# Fitting a nanobody to a helical site on a DUF4286 protein

A site with a greasy centre and an acidic rim asks two things of a binder: to cover the hydrophobic side chains, and to give the nearby carboxylates polar partners. Our target, a DUF4286 domain-containing protein, presents such a surface across its helices.

Target sequence: MIIYNVTIKVSPEINLDWLIWMKEIHIPGILDTGLFHDYRMSRLLEQDDTDGPTYTVQYYTDSYENYQTYLQEYAAKFRELSFDMWGDNFVAFRTVMQVV

Starting nanobody (VHH): QGQLVESGGGLVQPGGSLRLSCADAGDFSRTSILAWYRQAPGKERELVARIWSEVSTKYADFVKGRFTISRDNAKSTLYLQMNSLKPEDTAMYYCARLERKQGYLTEPSYWGQGTRVTVSA

This is the structural model for those sequences.
């Protein structure tokens, strides 16, 4: 099993509206690609939240090939949409993991 | 499907102002992305502005700070404040609700009937 992990720090100003957008628009859009079959969203605890909270979203897929397809065909589009919505009010960091 | 009704259009001189309104008899959910589009005679319909919330708006390049989109979810109403109007702003203005489709974010599903804005001396 492959986990596509996105860590996102958001400014306090957008936090509540961004959470709603993530759950109602962005995450469902990524799942609609059919490349990931589930997700988990969490807030990081024990962080310096002076400039806003930090969240993770983990997308689950059975195949590394599905993750590669996401990168090739969809990832840039979803990044552009996120920037169009929120501009500089968030930063994101991405990792890919395999369940052992 | 919601029913979208635009109002506030009219004839105005260059440099003038108008405020467009769009009411949704259905439900202006806070989970909806709302937009204004316009269509000039002989041209394709184009995005003017869209809004998720007051901290998430996008404007077409031609707006250049002259228009402000806003929403009032309690009244189920979308607004477009149009200042410093120019003759090239003459068009039918449409309210739209954007919906998620087919693995990406939003596309308009329904349009209002439109409200006409005419900017002429």
């Amino acid at each position: 099993m492959i986990i596509y992990n996105v860590t996102i720090k958001v400014s306090p100003e957008i936090n509540l509206d961004w959470l709603i957008w993530m759950k109602e628009i962005h995450i469902p859009g990524i799942l609609d690609t059919g490349l990931f079959h589930d997700y988990r969203m969490s807030r990081l605890l024990e962080q310096d939240d002076t400039d806003g909270p930090t969240y993770t979203v983990q997308y689950y897929t059975d195949s590394y090939e599905n993750y590669q397809t996401y990168l090739q065909e969809y990832a840039a589009k979803f990044r552009e949409l996120s920037f169009d919505m929120w501009g500089d009010n968030f930063v994101a960091f991405r990792t890919v993991m395999q369940v052992v | 499907q919601g029913q979208l009704v635009e109002s506030g259009g009219g004839l105005v001189q260059p440099g003038g102002s108008l405020r467009l309104s769009c009411a949704d008899a259905g439900d202006f959910s806070r989970t909806s992305i709302l937009a204004w589009y316009r269509q000039a005679p002989g041209k394709e319909r184009e995005l003017v502005a869209r809004i998720w919330s007051e901290v998430s708006t996008k404007y077409a390049d031609f707006v250049k700070g002259r228009f402000t989109i806003s929403r009032d979810n309690a009244k189920s109403t979308l607004y477009l404040q149009m200042n410093s109007l120019k003759p090239e702003d003459t068009a039918m203005y449409y309210c739209a609700r954007l919906e998620r489709k087919q693995g990406y974010l939003t596309e308009p599903s329904y349009w209002g009937q439109g409200t006409r804005v005419t900017v002429s001396a």

Numbering runs sequentially along each chain and follows no antibody scheme. All structures here are predicted, and every outcome comes from comparing computed interfaces rather than from measurement. Each step mutates the reference, meaning the best design so far, and is judged against it.

## Step 1: S53K

In the binder's CDR2, S53 lies against target D17 and hydrogen-bonds to it. With lysine here, predicted binding is weaker. The variant has no reliable pose, but a long side chain may fit poorly where serine sat, despite its complementary charge.

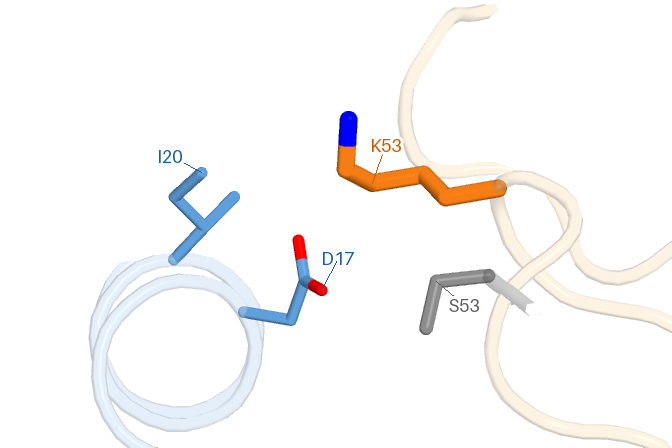
S53K beside target D17 and I20, with the old side chain gray, the new one orange and target residues blue. These views use one predicted model apiece and draw its polar contacts as dashes; only those that persist from model to model count as bonds in the text.

## Step 2: W52R+R100I

W52 in CDR2 touches target I20, W21, I25, M85 and W86 and hydrogen-bonds to the D17 backbone. R100 in CDR3 meets target P28 and forms a salt bridge with D32. The modelled interaction gets weaker, and the binder's placement is uncertain. Putting a charge among hydrophobic residues is a plausible cost, though neither mutation is isolated.

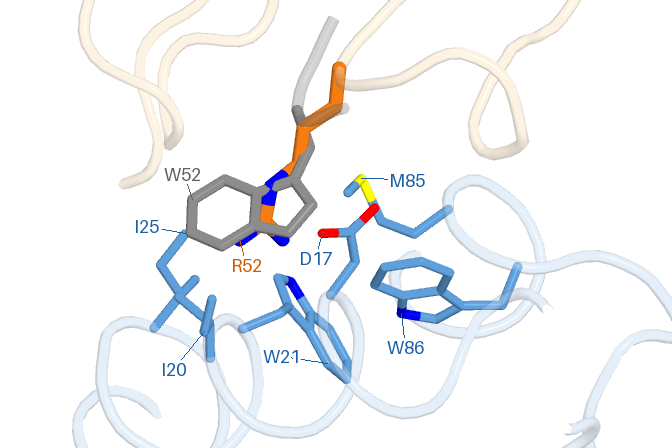
W52R among target D17, I20, W21, I25, M85 and W86.

## Step 3: W52F+Y104L

W52 sits in the hydrophobic centre, while Y104 in CDR3 rests on target K77. Predicted affinity is much higher, and this variant becomes the reference.

F52 keeps target W21, I25, M85 and W86 but gives up I20 and the backbone hydrogen bond. L104 touches target F78 as well as K77, and binder R100 leaves target P28. Leucine's added nonpolar contact could explain the gain, but this pair alone cannot assign credit.

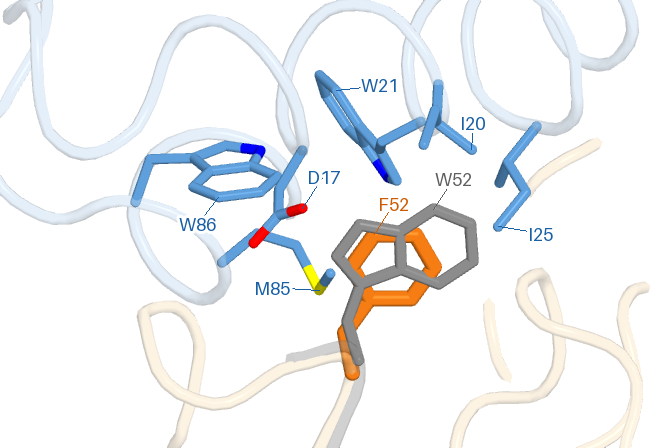
W52F with target D17, I20, W21, I25, M85 and W86.

## Step 4: S53V+R100K

S53 hydrogen-bonds to target D17, and R100 now leans on target I25. The double mutant is expected to be a far weaker binder. No trustworthy pose emerges. Valine lacks serine's hydroxyl, which may matter, although the lysine could also contribute.

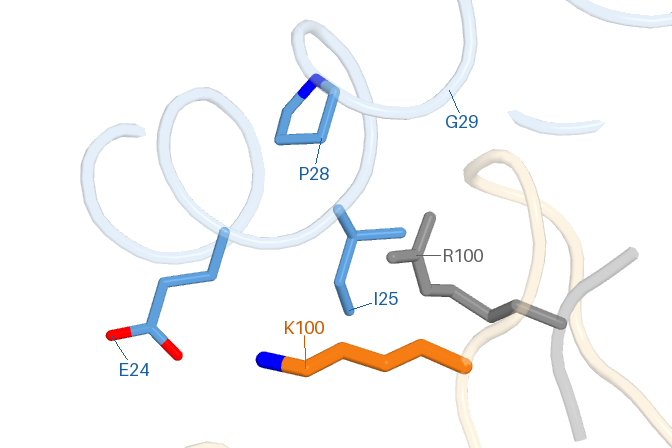
R100K near target E24, I25, P28 and G29.

## Step 5: R50H+K58H

Both CDR2 residues engage target D84, R50 through a hydrogen bond to its backbone and K58 through a salt bridge. Predicted binding is much weaker with the histidines. Their contacts cannot be read reliably, but histidine is shorter and mostly neutral, so it probably serves this acidic edge less well.

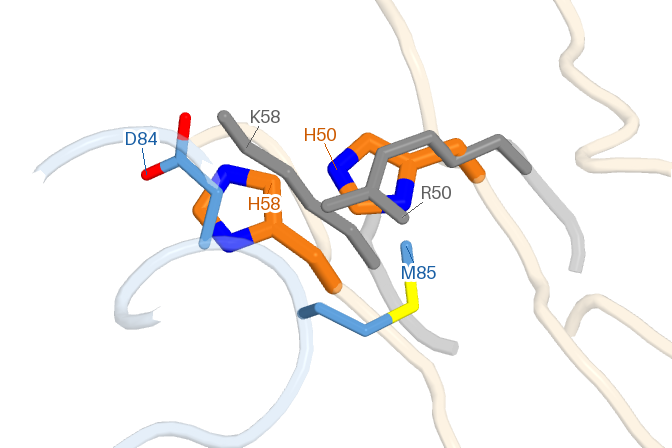
R50H+K58H beside target D84 and M85.

## Step 6: T31V+I33W

In CDR1, T31 touches target E24 and I25, and I33 touches target M85. The modelled interaction gets far weaker, with no dependable arrangement of the complex. Tryptophan may crowd the interface, though its effect cannot be separated from valine's.

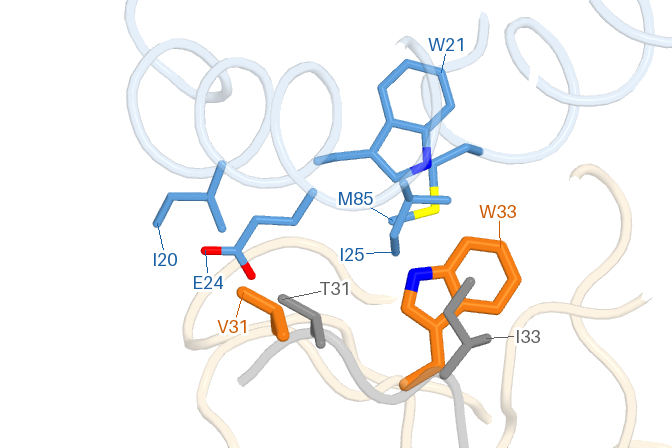
T31V+I33W with target I20, W21, E24, I25 and M85.

## Step 7: S56N

S56 in CDR2 hydrogen-bonds to the backbone of target M85 and sits against W86. Asparagine makes predicted affinity much lower. The pose is unresolved, but a bond to backbone demands precise geometry, which a longer side chain may be unable to reproduce.

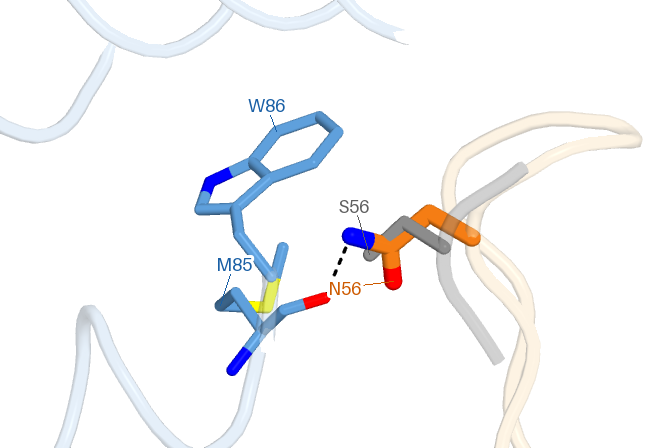
S56N next to target M85 and W86.

## Step 8: S53D

Aspartate replaces the serine that hydrogen-bonds to target D17. Predicted binding is far weaker. Although the variant cannot be placed with confidence, repulsion between neighbouring carboxylates is a likely reason.

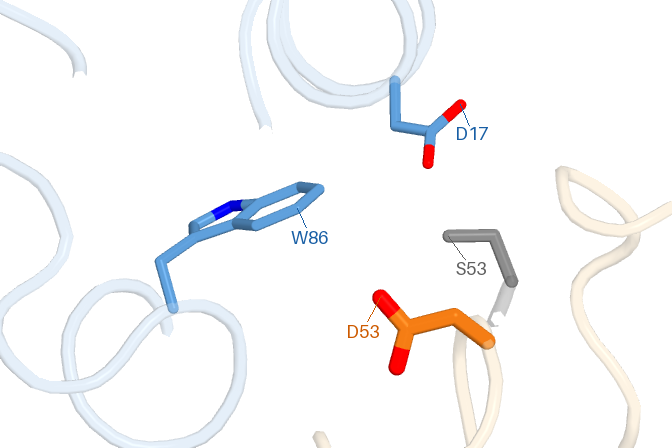
S53D with target D17 and W86.

## Step 9: R50I

R50, which bonds to the backbone of target D84, now changes alone. The result is expected to be a much weaker binder. There is no credible pose to inspect, but isoleucine offers neither a side-chain donor nor a positive charge, and both presumably suit D84.

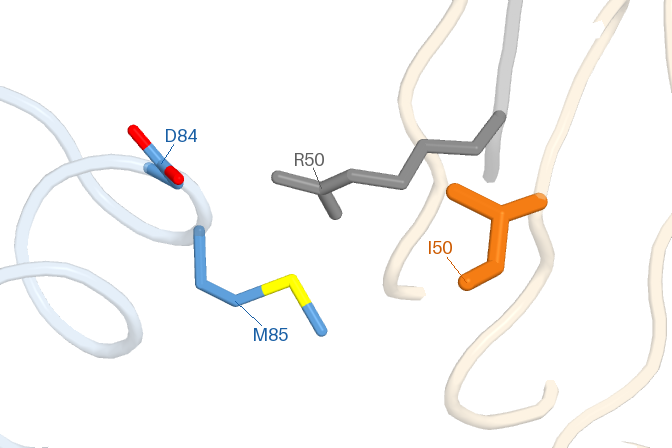
R50I near target D84 and M85.

## Step 10: K58E+L105G

K58 pairs with target D84, and L105 in CDR3 contacts target L81. Predicted affinity is far lower, and the new geometry is uncertain. Glutamate would face a like charge while glycine removes packing and loosens the loop, so either could be responsible.

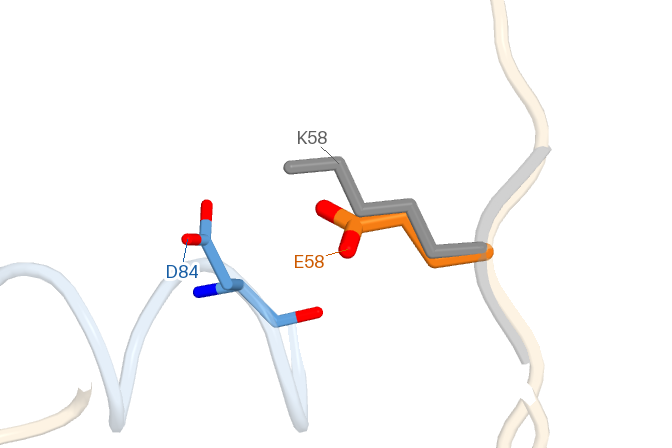
K58E beside target D84, with the variant laid onto the reference's pose.

## Step 11: R100F

R100 lies against target I25. With phenylalanine the modelled interaction gets stronger, and the mutation joins the reference. F100 keeps I25 and reaches target L81 and M85, while binder L105 largely withdraws from L81. An aromatic ring seems to match these nonpolar neighbours better than a charged group does.

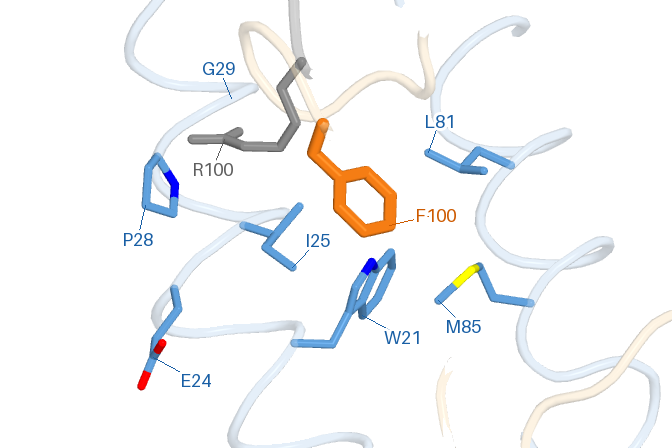
R100F amid target W21, I25, L81, M85 and their neighbours.

## Step 12: T31A

T31 rests on target E24 and I25. Predicted binding is weaker with alanine. A31 touches the same residues, so the contacts do not explain the loss.

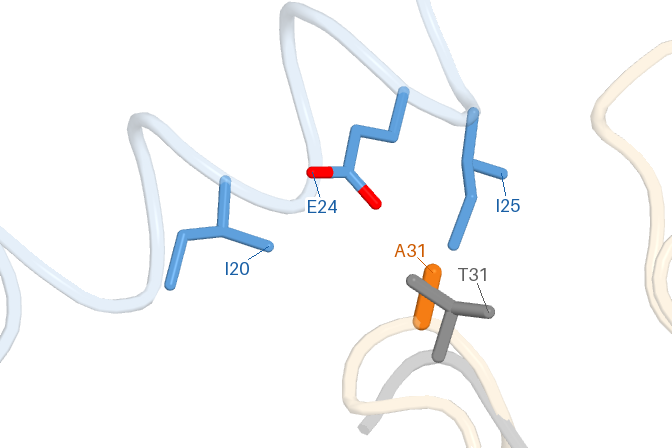
T31A beside target I20, E24 and I25.

## Step 13: F52S

F52 contacts target W21, I25, M85 and W86. Serine leaves predicted affinity much lower. No convincing pose results, and so small and polar a residue probably leaves the hydrophobic centre uncovered.

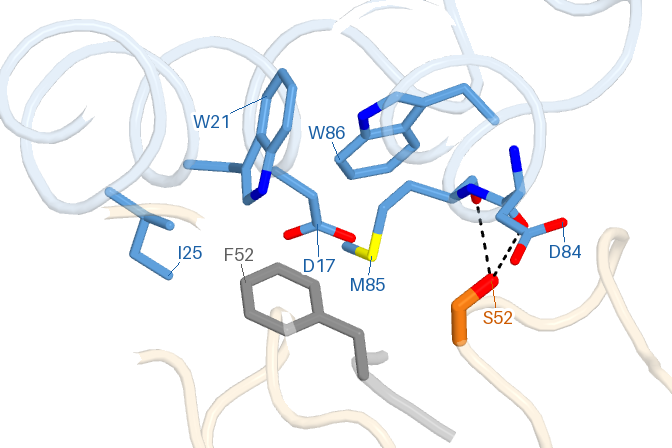
F52S with target D17, W21, I25, D84, M85 and W86.

## Step 14: F52W

The same phenylalanine, set against target W21, I25, M85 and W86, returns to the starting tryptophan. This variant is expected to be a stronger binder and becomes the reference.

W52 keeps those partners and adds target D17 and I20, although binder T31 loses target E24 and I25. The larger ring apparently fills the site more fully. This also suggests that Y104L drove the gain in step 3, with the caveat that position 100 has changed since.

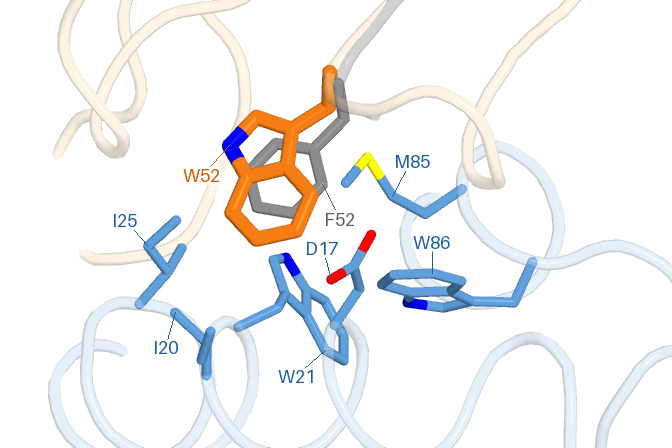
F52W among target D17, I20, W21, I25, M85 and W86.

## Step 15: S53Y

S53 still hydrogen-bonds to target D17. The modelled interaction gets weaker with tyrosine. Y53 lies against target D17 and I20, and the backbones of binder E54 and V55 gain hydrogen bonds to D17. These additions seem not to make up for a small, closely placed hydroxyl.

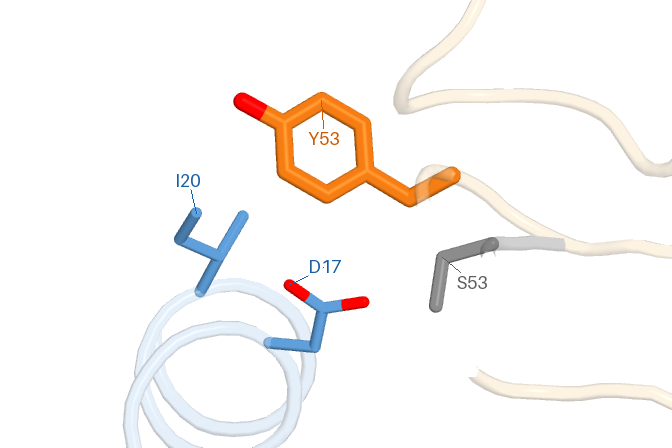
S53Y next to target D17 and I20.

## Step 16: L105F

L105 now only grazes target L81. Predicted affinity is lower with phenylalanine. Both F105 and binder L104 make contact with L81, so the added packing leaves this outcome unexplained.

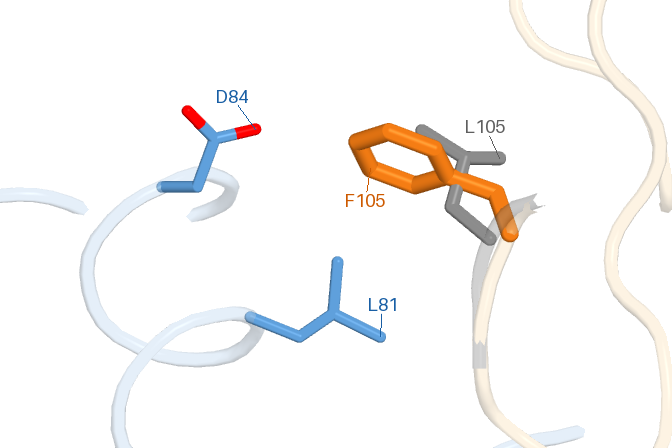
L105F near target L81 and D84.

## Step 17: R30N

R30 in CDR1 touches target I20 and E24, forming a salt bridge with the latter. Predicted binding is essentially unchanged, and the reference keeps arginine. N30 hydrogen-bonds to E24, which may compensate for the lost contacts.

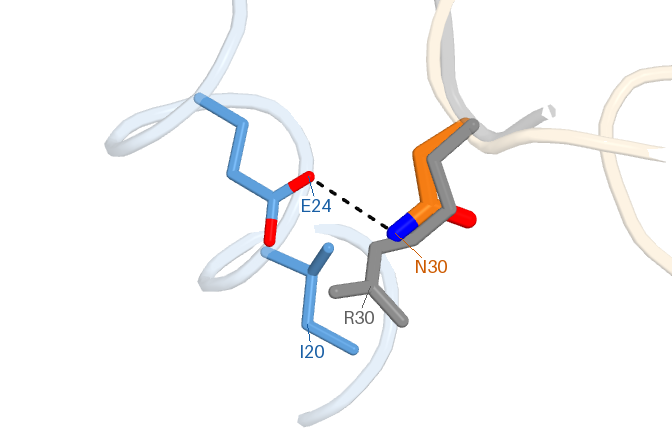
R30N beside target I20 and E24.

## Step 18: W52I+S56I

W52 spans the hydrophobic centre, and S56 bonds to the backbone of target M85 while touching W86. The modelled interaction gets much weaker.

I52 retains only target M85 and W86, and I56 meets target I14 and W86 without the hydrogen bond. Binder R30 switches its salt bridge from target E24 to D17, and binder V55 loses target I14 and D17. Binder T31 and L105 pick up target I20 and L81, respectively. Reduced coverage of the centre and the missing backbone bond may both contribute.

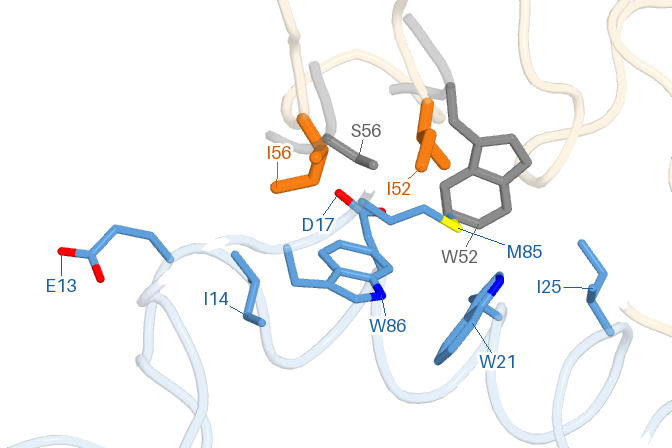
W52I+S56I with target I14, D17, W21, I25, M85 and W86.

## The resulting design

The best design is the reference from step 14, which differs from the start by R100F+Y104L. Its predicted affinity is much higher than the start's, and its interface is modelled with confidence.

Final sequence: QGQLVESGGGLVQPGGSLRLSCADAGDFSRTSILAWYRQAPGKERELVARIWSEVSTKYADFVKGRFTISRDNAKSTLYLQMNSLKPEDTAMYYCARLEFKQGLLTEPSYWGQGTRVTVSA

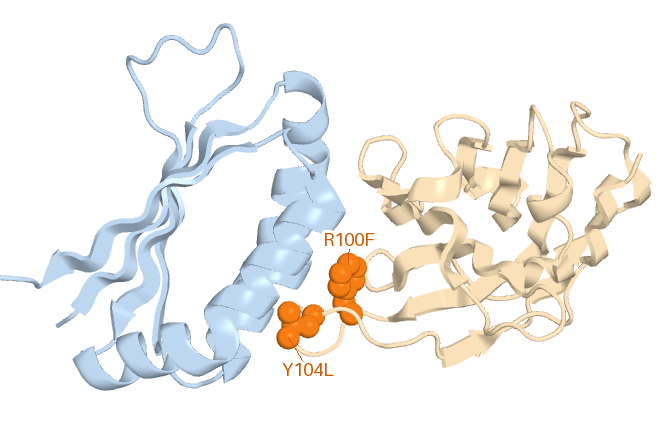
The whole final complex, with the target pale blue, the binder pale orange and the R100F+Y104L side chains as orange spheres.

## What this target wants from a binder

At the centre, the predictions favor a large aromatic residue at binder position 52, with tryptophan ahead of phenylalanine, covering target I20, W21, I25, M85 and W86. CDR3 extends that nonpolar surface through phenylalanine at 100, against target I25, L81 and M85, and probably through leucine at 104, against target K77 and F78.

Around the rim, they favor small hydroxyls and long basic side chains. Binder S53 bonds to target D17, binder S56 to the backbone of target M85, and binder R50 and K58 both form salt bridges with target D84 in the final model. In CDR1, position 30 accepts arginine or asparagine, and threonine is preferred to alanine at 31.

The predictions argue against non-aromatic residues at 52, larger or charged replacements for either serine, and removing the basic residues that face D84, although some of this evidence comes from paired mutations. Extra bulk is no general remedy: phenylalanine at 105 adds contacts yet lowers predicted affinity.